Target, the archaeal 50S ribosomal protein L22: MALQTEPHQAKAVGKNLRVSWKDSTEIGRFIKGDEVEKAKNKLERVIEKKLPVPMTKFDSGAGHKSGKGPGKYPVKSAEKMLELVEQAESNAENEGLNRNALKIENVVTNQGPSIRTPKRHRGREIKSSHVKLVVEQK

Starting nanobody, numbered sequentially along the chain: QVQLVQSGGGLVQAGGSLRLSCAASVRDLRGVALGWYRQAPGKQRELVADIGLYGSTDYADSGKGRFTISRDNAKNTVYLQMNRLKPEDTAVYYCHAIDKRYNEELAWGQGTQVTVSS

Computed backbone of the complex, before any changes:
Amino acid sequence: MALQTEPHQAKAVGKNLRVSWKDSTEIGRFIKGDEVEKAKNKLERVIEKKLPVPMTKFDSGAGHKSGKGPGKYPVKSAEKMLELVEQAESNAENEGLNRNALKIENVVTNQGPSIRTPKRHRGREIKSSHVKLVVEQK
Amino acid sequence: QVQLVQSGGGLVQAGGSLRLSCAASVRDLRGVALGWYRQAPGKQRELVADIGLYGSTDYADSGKGRFTISRDNAKNTVYLQMNRLKPEDTAVYYCHAIDKRYNEELAWGQGTQVTVSS
Repeated sequence: MALQTEPHQAKAVGKNLRVSWKDSTEIGRFIKGDEVEKAKNKLERVIEKKLPVPMTKFDSGAGHKSGKGPGKYPVKSAEKMLELVEQAESNAENEGLNRNALKIENVVTNQGPSIRTPKRHRGREIKSSHVKLVVEQK
Repeated sequence: QVQLVQSGGGLVQAGGSLRLSCAASVRDLRGVALGWYRQAPGKQRELVADIGLYGSTDYADSGKGRFTISRDNAKNTVYLQMNRLKPEDTAVYYCHAIDKRYNEELAWGQGTQVTVSS
């Protein structure tokens, strides 16, 4: 109930999002701690392929020195994360928080259930992600 | 159907400033950038600047440092502040909407003349 949501916090939850859990985790790390306005700007630039999302720490330097760019552009995952940021911002405003003072407090991602498709190859799975995004007025 | 209505422009002396405005009929198109292109006599139309819903900007080199694009989402209006204008900035300026996710042009404004005299 109120265990993990303080009075100056609001959240948005995405269940069974049809996006890579790994990409969602990377994007969550990318925007954690940012002001909501900055996070929205960064995600917009990822979607436009102007700003790559850095990889995990054991991949973090490999692309930096190549002509292919230092990271990747997980556009679909970024679009879904932007929707969650927008929803959390709206929820915060509805609870009386100042939307101009919101920060991304936490982004929690989990693998959702995998569903095997009955199509061409029985081993093909539809990936899903559960994402919880918390914003906080500071 | 996106409609773009421009205002601003006109005649100004070199070193002066102008502010262009463009109001769009479209409110919340994620991935859509609004901005300006310009076309001088005998030249190809070129990007000046654009800005996305959440402030992602592109600036052409010719106006970088002198031109500033901004957006008022409540009015769905973008502004181009042009400072330290030079005679080579003389052109017809067109407001432009593009969906950058699909590189799909959505609309052009009617155009406004900017003339910079020495």

All structures and outcomes here were computed, not measured, with each effect judged by comparing predicted interfaces.

## Round 1: positions 52 and 101

Changing the binder's glycine 52 to arginine and arginine 101 to asparagine gave what was expected to be a much weaker binder than the starting design. Gly52 in CDR2 had only grazed the target's Glu44, while Arg101 in CDR3 had rested against its Ile47. The variant could not be placed reliably, so the cause remained unclear.

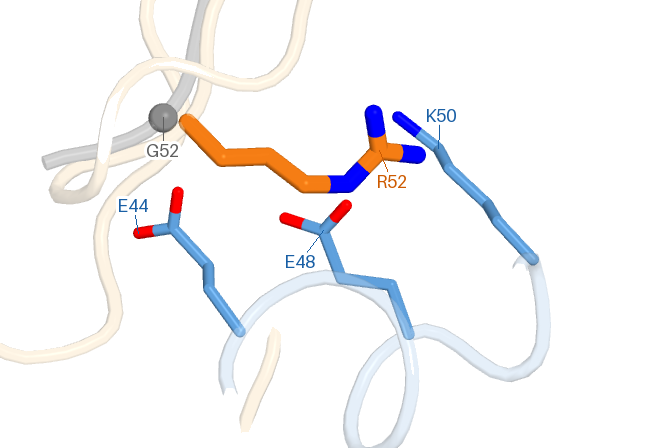
Glycine 52 to arginine, overlaid on the earlier pose near Glu44, Glu48 and Lys50, with the old residue gray, the new one orange and the target blue. Dashes in these pictures mark polar contacts in a single prediction; some don't hold up in repeat predictions, and the text doesn't count them.

## Round 2: positions 30 and 100

Arginine 30 to tyrosine with lysine 100 to arginine was also predicted to bind far more weakly. Arg30 in CDR1 had formed salt bridges with the target's Glu83 and Glu86, which tyrosine cannot do, and Lys100 in CDR3 had lain against its Glu48. No dependable pose emerged.

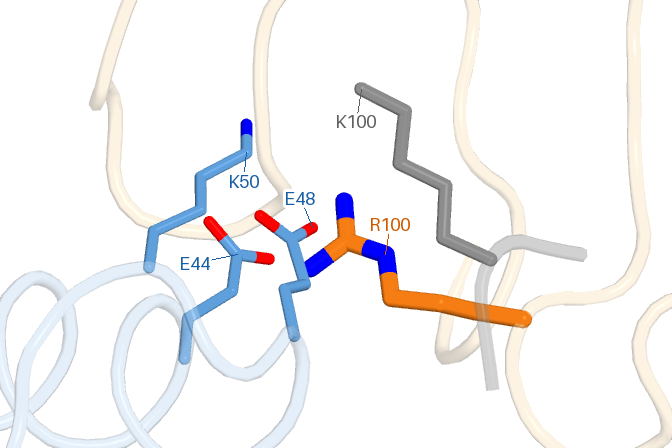
Lysine 100 to arginine, overlaid on the earlier pose near target Glu44, Glu48 and Lys50.

## Round 3: positions 57 and 100

With threonine 57 to isoleucine and lysine 100 to arginine, a weaker binder was expected. Position 57 in CDR2 went from brushing the target's Lys50 to brushing its Arg45, Arg100 still lay against Glu48, and the binder's Asp58 gained packing against Lys50. These contacts did not explain the decline.

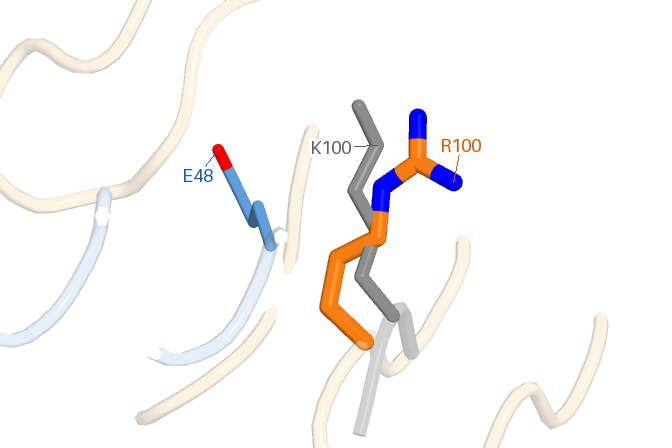
Lysine 100 to arginine beside target Glu48, with the old binder overlaid on the new pose.

## Round 4: positions 54 and 56

Tyrosine 54 to proline and serine 56 to tyrosine, both in CDR2, sharply lowered predicted binding. Tyr54 had packed against the target's Lys40, Glu44, Leu82 and Glu86, hydrogen bonding to Glu86 and making backbone hydrogen bonds with Asn41 and Glu44. Ser56 had hydrogen bonded to Glu44, Glu48 and Lys50. Proline lacks both an aromatic ring and a backbone NH, and tyrosine may have crowded the serine's place, but there was no reliable pose to check.

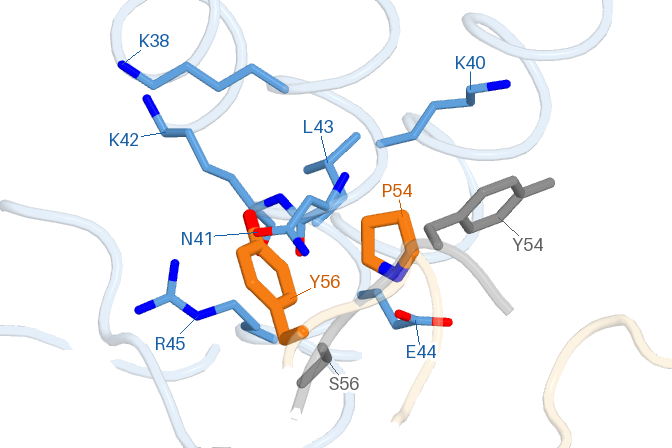
Tyrosine 54 to proline and serine 56 to tyrosine, overlaid on the earlier pose near target Lys40, Asn41, Glu44 and Arg45.

## Round 5: positions 52 and 103

Glycine 52 to arginine, this time with asparagine 103 to aspartate, was expected to make a weaker binder. Arg52 packed against the target's Glu44 and Glu48 and formed a salt bridge with the latter, while position 103 in CDR3 had no lasting contact before or after. The binder's Lys100 also no longer sat near the like charge of target Lys50. These apparently favorable changes left the result unexplained.

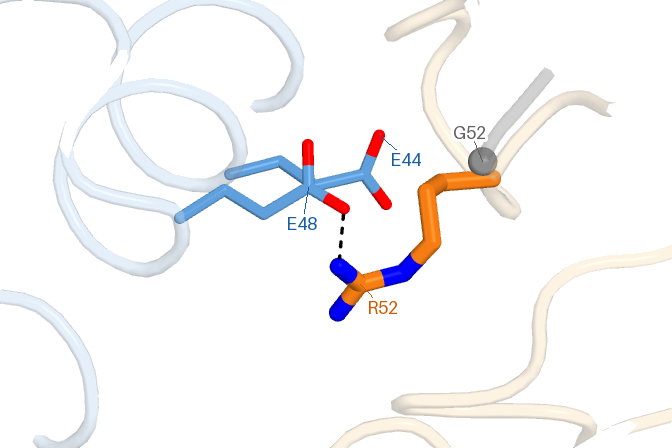
Glycine 52 to arginine beside target Glu44 and Glu48.

## Round 6: positions 30 and 58

The variant carrying arginine 30 to serine and aspartate 58 to tyrosine was expected to be a far weaker binder. Its position on the target was uncertain. The substitutions removed the charges that had paired Arg30 with the target's Glu83 and Glu86, and Asp58 with its Lys50; either loss could have mattered.

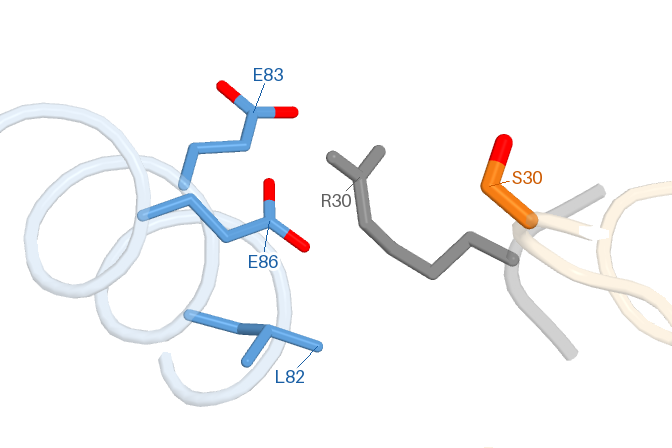
Arginine 30 to serine, overlaid on the earlier pose near target Leu82, Glu83 and Glu86.

## Round 7: positions 30 and 55

Pairing arginine 30 to tyrosine with glycine 55 to isoleucine caused a large fall in predicted binding. No trustworthy pose was found. Besides the loss of the Arg30 charge, a branched side chain may have disturbed the CDR2 backbone where Gly55 had hydrogen bonded to the target's Glu44.

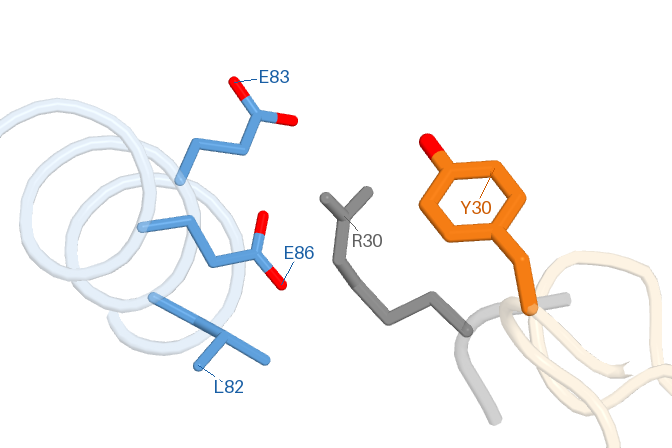
Arginine 30 to tyrosine, overlaid on the earlier pose near target Leu82, Glu83 and Glu86.

## Round 8: positions 56 and 58

After serine 56 to glutamate and aspartate 58 to asparagine, a much weaker binder was expected. The complex was too uncertain to interpret, but glutamate would bring negative charge close to the target's Glu44 and Glu48, and asparagine could not preserve the salt bridge to its Lys50.

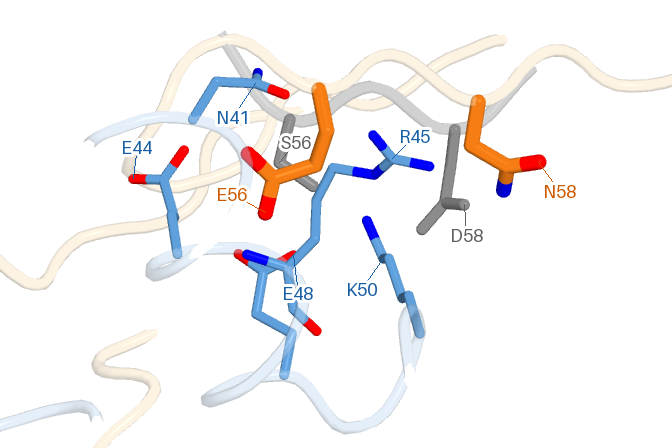
Serine 56 to glutamate and aspartate 58 to asparagine, overlaid on the earlier pose near target Glu44, Arg45, Glu48 and Lys50.

## Round 9: positions 54 and 55

Tyrosine 54 to phenylalanine and glycine 55 to alanine yielded a far weaker predicted binder. Phenylalanine lacks the hydroxyl for hydrogen bonding to the target's Glu86, and alanine restricts a backbone more than glycine does. With no credible pose, the two effects could not be separated, and the starting design remained the best so far.

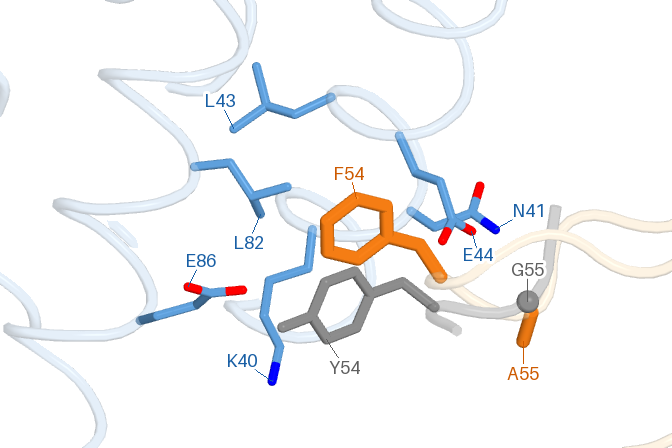
Tyrosine 54 to phenylalanine and glycine 55 to alanine, overlaid on the earlier pose near target Asn41, Glu44, Leu82 and Glu86.

## Round 10: positions 30 and 57

Arginine 30 to isoleucine with threonine 57 to aspartate was expected to give a stronger binder, and both were carried forward. Ile30 gave up the salt bridges and packed against the target's Leu82, a natural partner for an aliphatic side chain. Asp57 made a backbone hydrogen bond with Lys50, which threonine had only brushed, and the binder's Arg101 gained a salt bridge to Glu79. Together these apparently outweighed the lost ion pairs.

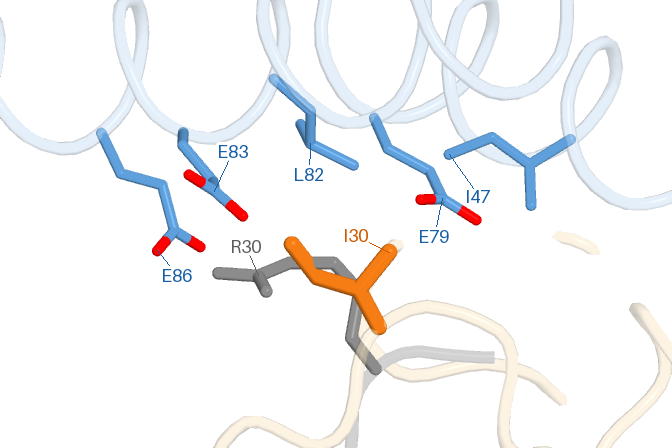
Arginine 30 to isoleucine among target Ile47, Glu79, Leu82, Glu83 and Glu86.

## Round 11: positions 98 and 100

Isoleucine 98 to tyrosine and lysine 100 to arginine left predicted binding far below that of the new best design so far. Position 98 in CDR3 made no persistent contact either way. Arg100 added a salt bridge to the target's Glu48 but stayed near its positive Lys50. Meanwhile the binder's Ile30 lost its packing on Leu82, Ser56 its hydrogen bond to Lys50 and Arg101 its packing on Ile47, suggesting a poorer overall fit.

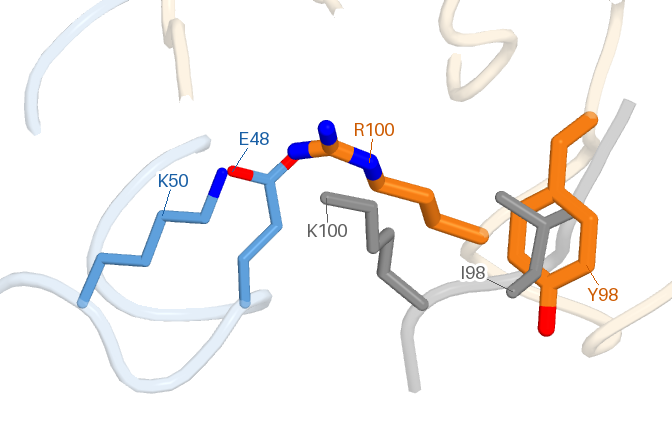
Lysine 100 to arginine and isoleucine 98 to tyrosine, with target Glu48 and Lys50.

## Round 12: positions 33 and 55

A variant with alanine 33 to valine and glycine 55 to asparagine was expected to be a stronger binder and became the best design so far. In CDR1, the larger Val33 reached the target's Glu48, where alanine had made no stable contact. Position 55 kept a backbone hydrogen bond with Asn41 and exchanged the one with Glu44 for Arg45. Asparagine tolerates some backbone shapes typical of glycine, which may have suited this loop.

The binder's Asp50 replaced Asp58 in the salt bridge to target Lys50, and Lys100 no longer sat near that lysine. Ser56 gained a hydrogen bond to Glu44, and its bond with Lys50 became a backbone one.

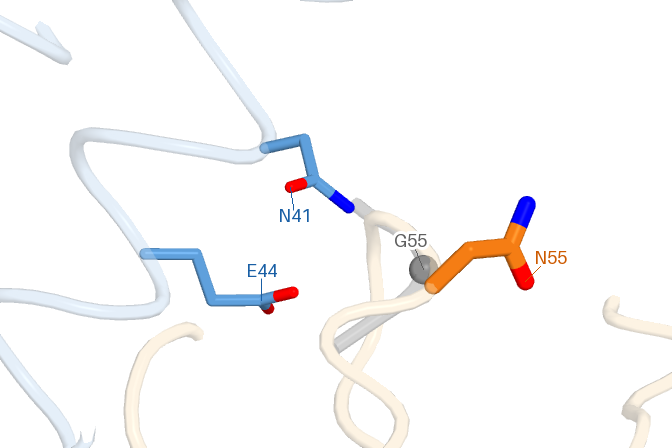
Glycine 55 to asparagine beside target Asn41 and Glu44.

## Round 13: positions 30 and 57

Isoleucine 30 to tyrosine, with a reversion of aspartate 57 to threonine, was expected to produce a much weaker binder. In the best design so far, Asp57 had come to hold the target's Arg45 through a salt bridge and a backbone hydrogen bond. Threonine lacks that charge, and tyrosine may have fitted poorly against Leu82, though the pose was unreliable.

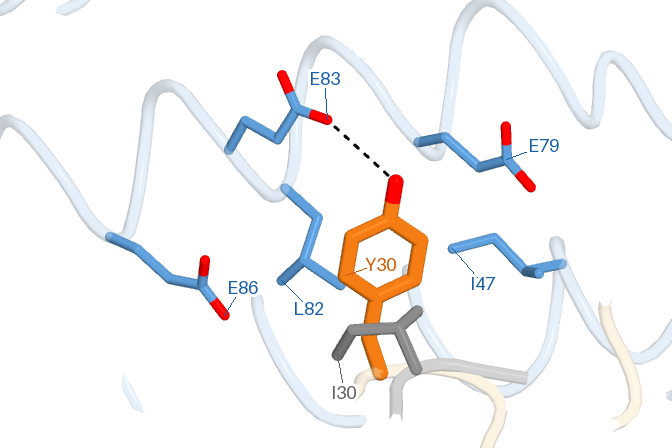
Isoleucine 30 to tyrosine near target Ile47, Glu79, Leu82, Glu83 and Glu86.

## Round 14: positions 30 and 57

Predicted binding weakened with isoleucine 30 to proline and aspartate 57 to tyrosine. Pro30 still packed against the target's Leu82, and Tyr57 kept the backbone hydrogen bond with Arg45. However, the salt bridge was gone, as was the bond between the binder's Asn55 and Arg45, so a looser hold on that arginine was a plausible cause.

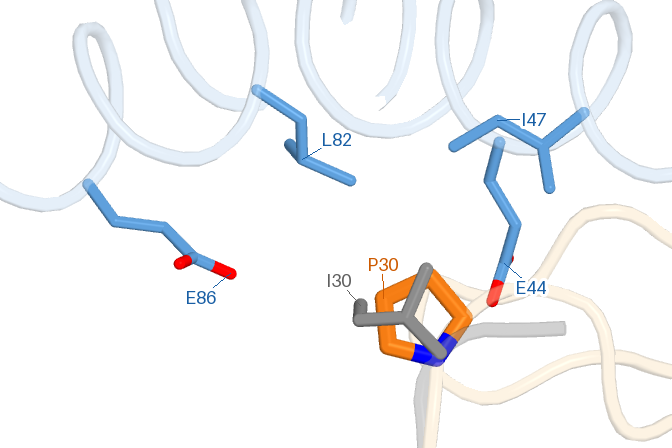
Isoleucine 30 to proline near target Glu44, Ile47, Leu82 and Glu86.

## Round 15: positions 54 and 55

Tyrosine 54 to asparagine plus asparagine 55 to aspartate made for a far weaker predicted binder. It had no convincing pose. Asparagine was probably too small to cover the surface Tyr54 had occupied, and aspartate would add negative charge near the target's Glu44.

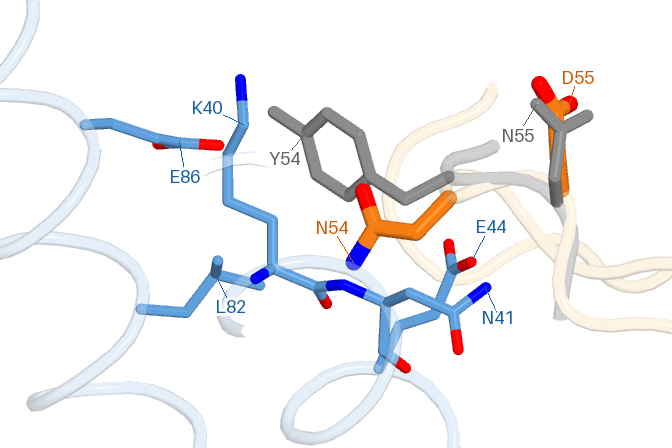
Tyrosine 54 to asparagine and asparagine 55 to aspartate, overlaid on the earlier pose near target Lys40, Asn41, Glu44, Leu82 and Glu86.

## Round 16: positions 51 and 54

Combining isoleucine 51 to glutamine with tyrosine 54 to asparagine was likewise expected to give a much weaker binder. The placement was again uncertain. Ile51 had made no regular target contact, though it may have supported CDR2 from within. Losing Tyr54 was the feature shared with rounds 4, 9 and 15.

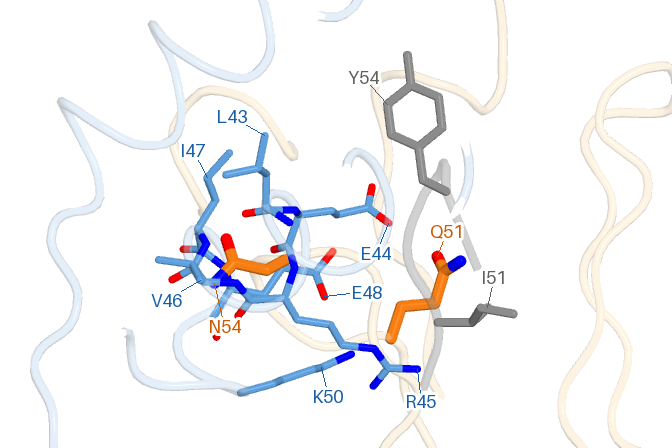
Tyrosine 54 to asparagine and isoleucine 51 to glutamine, overlaid on the earlier pose near target Glu44, Arg45, Ile47 and Glu48.

## Round 17: positions 30 and 57

Returning isoleucine 30 to arginine while changing aspartate 57 to alanine greatly reduced predicted binding. Arg30 traded packing on the target's Leu82 for a salt bridge to Glu86, and Ala57 only grazed Arg45. The binder's Val33 lost Glu48, Asn55 shifted a hydrogen bond from Arg45 to Glu44, and Ser56 did the reverse. Asp58 regained its salt bridge to Lys50, but the new pairings evidently did not compensate.

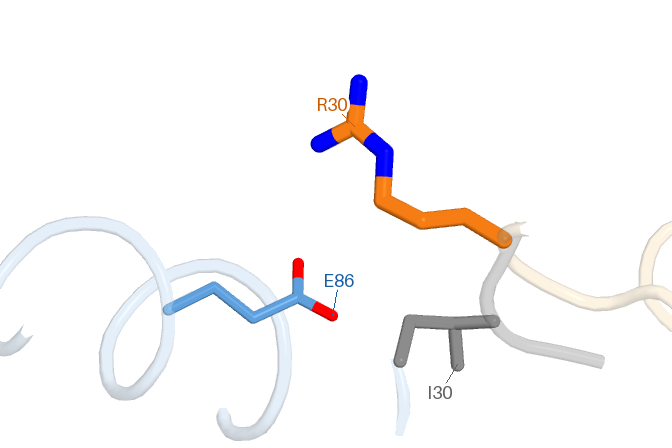
Isoleucine 30 to arginine beside target Glu86, with the old binder overlaid on the new pose.

## Round 18: positions 29 and 53

With leucine 29 to lysine and leucine 53 to tyrosine, the design was expected to be a stronger binder, and both were kept. Lys29 in CDR1 lightly touched the target's Glu44 and Glu86, where leucine had made no consistent contact. Tyr53 retained the leucine's backbone hydrogen bond with Glu44. Positive charge near two glutamates may have helped, but the contacts explained little.

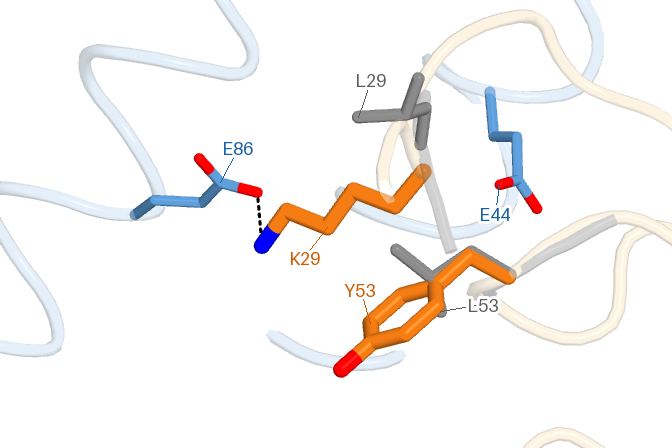
Leucine 53 to tyrosine and leucine 29 to lysine, with target Glu44 and Glu86.

## The final design

The round 18 design was the best overall, carrying Lys29, Ile30, Val33, Tyr53, Asn55 and Asp57. Its interface was modelled with confidence, and it was expected to be a much stronger binder than the start.

Final sequence: QVQLVQSGGGLVQAGGSLRLSCAASVRDKIGVVLGWYRQAPGKQRELVADIGYYNSDDYADSGKGRFTISRDNAKNTVYLQMNRLKPEDTAVYYCHAIDKRYNEELAWGQGTQVTVSS

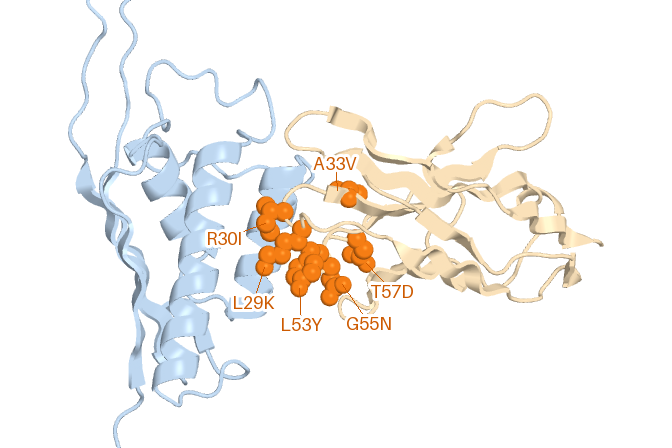
The final complex, with the target pale blue, the binder pale orange and the side chains that differ from the start as orange spheres.

## What the target wants

The predictions favored a binder whose CDR2 runs along the target helix bearing Asn41, Glu44, Arg45 and Glu48, held by backbone hydrogen bonds from positions 53 to 57. Within that loop they favored tyrosine at 54, spanning Lys40, Glu44, Leu82 and Glu86; asparagine at 55; a small hydroxyl at 56 for Glu44 and Glu48; and aspartate at 57 for Arg45. The binder's Asp50 and Asp58 met Lys50 in a target loop.

Around this core, the favored arrangement had aliphatic side chains at 30, against the target's Ile47 and Leu82, and at 33, against Glu48. Lys100 also rested on Glu48, while Arg101 packed on Ile47 and paired with Glu79. Lys29 and Tyr53 were favored together, for less clear reasons.

Substitutions always came in pairs, so individual preferences remain inferences. With that caveat, the predictions argued against replacing Tyr54, enlarging Ser56, removing the charge of Asp57, or placing tyrosine at 30 or arginine at 52 or 100. They also argued against pursuing salt bridges for their own sake, since several variants gained one and were still expected to be weaker binders.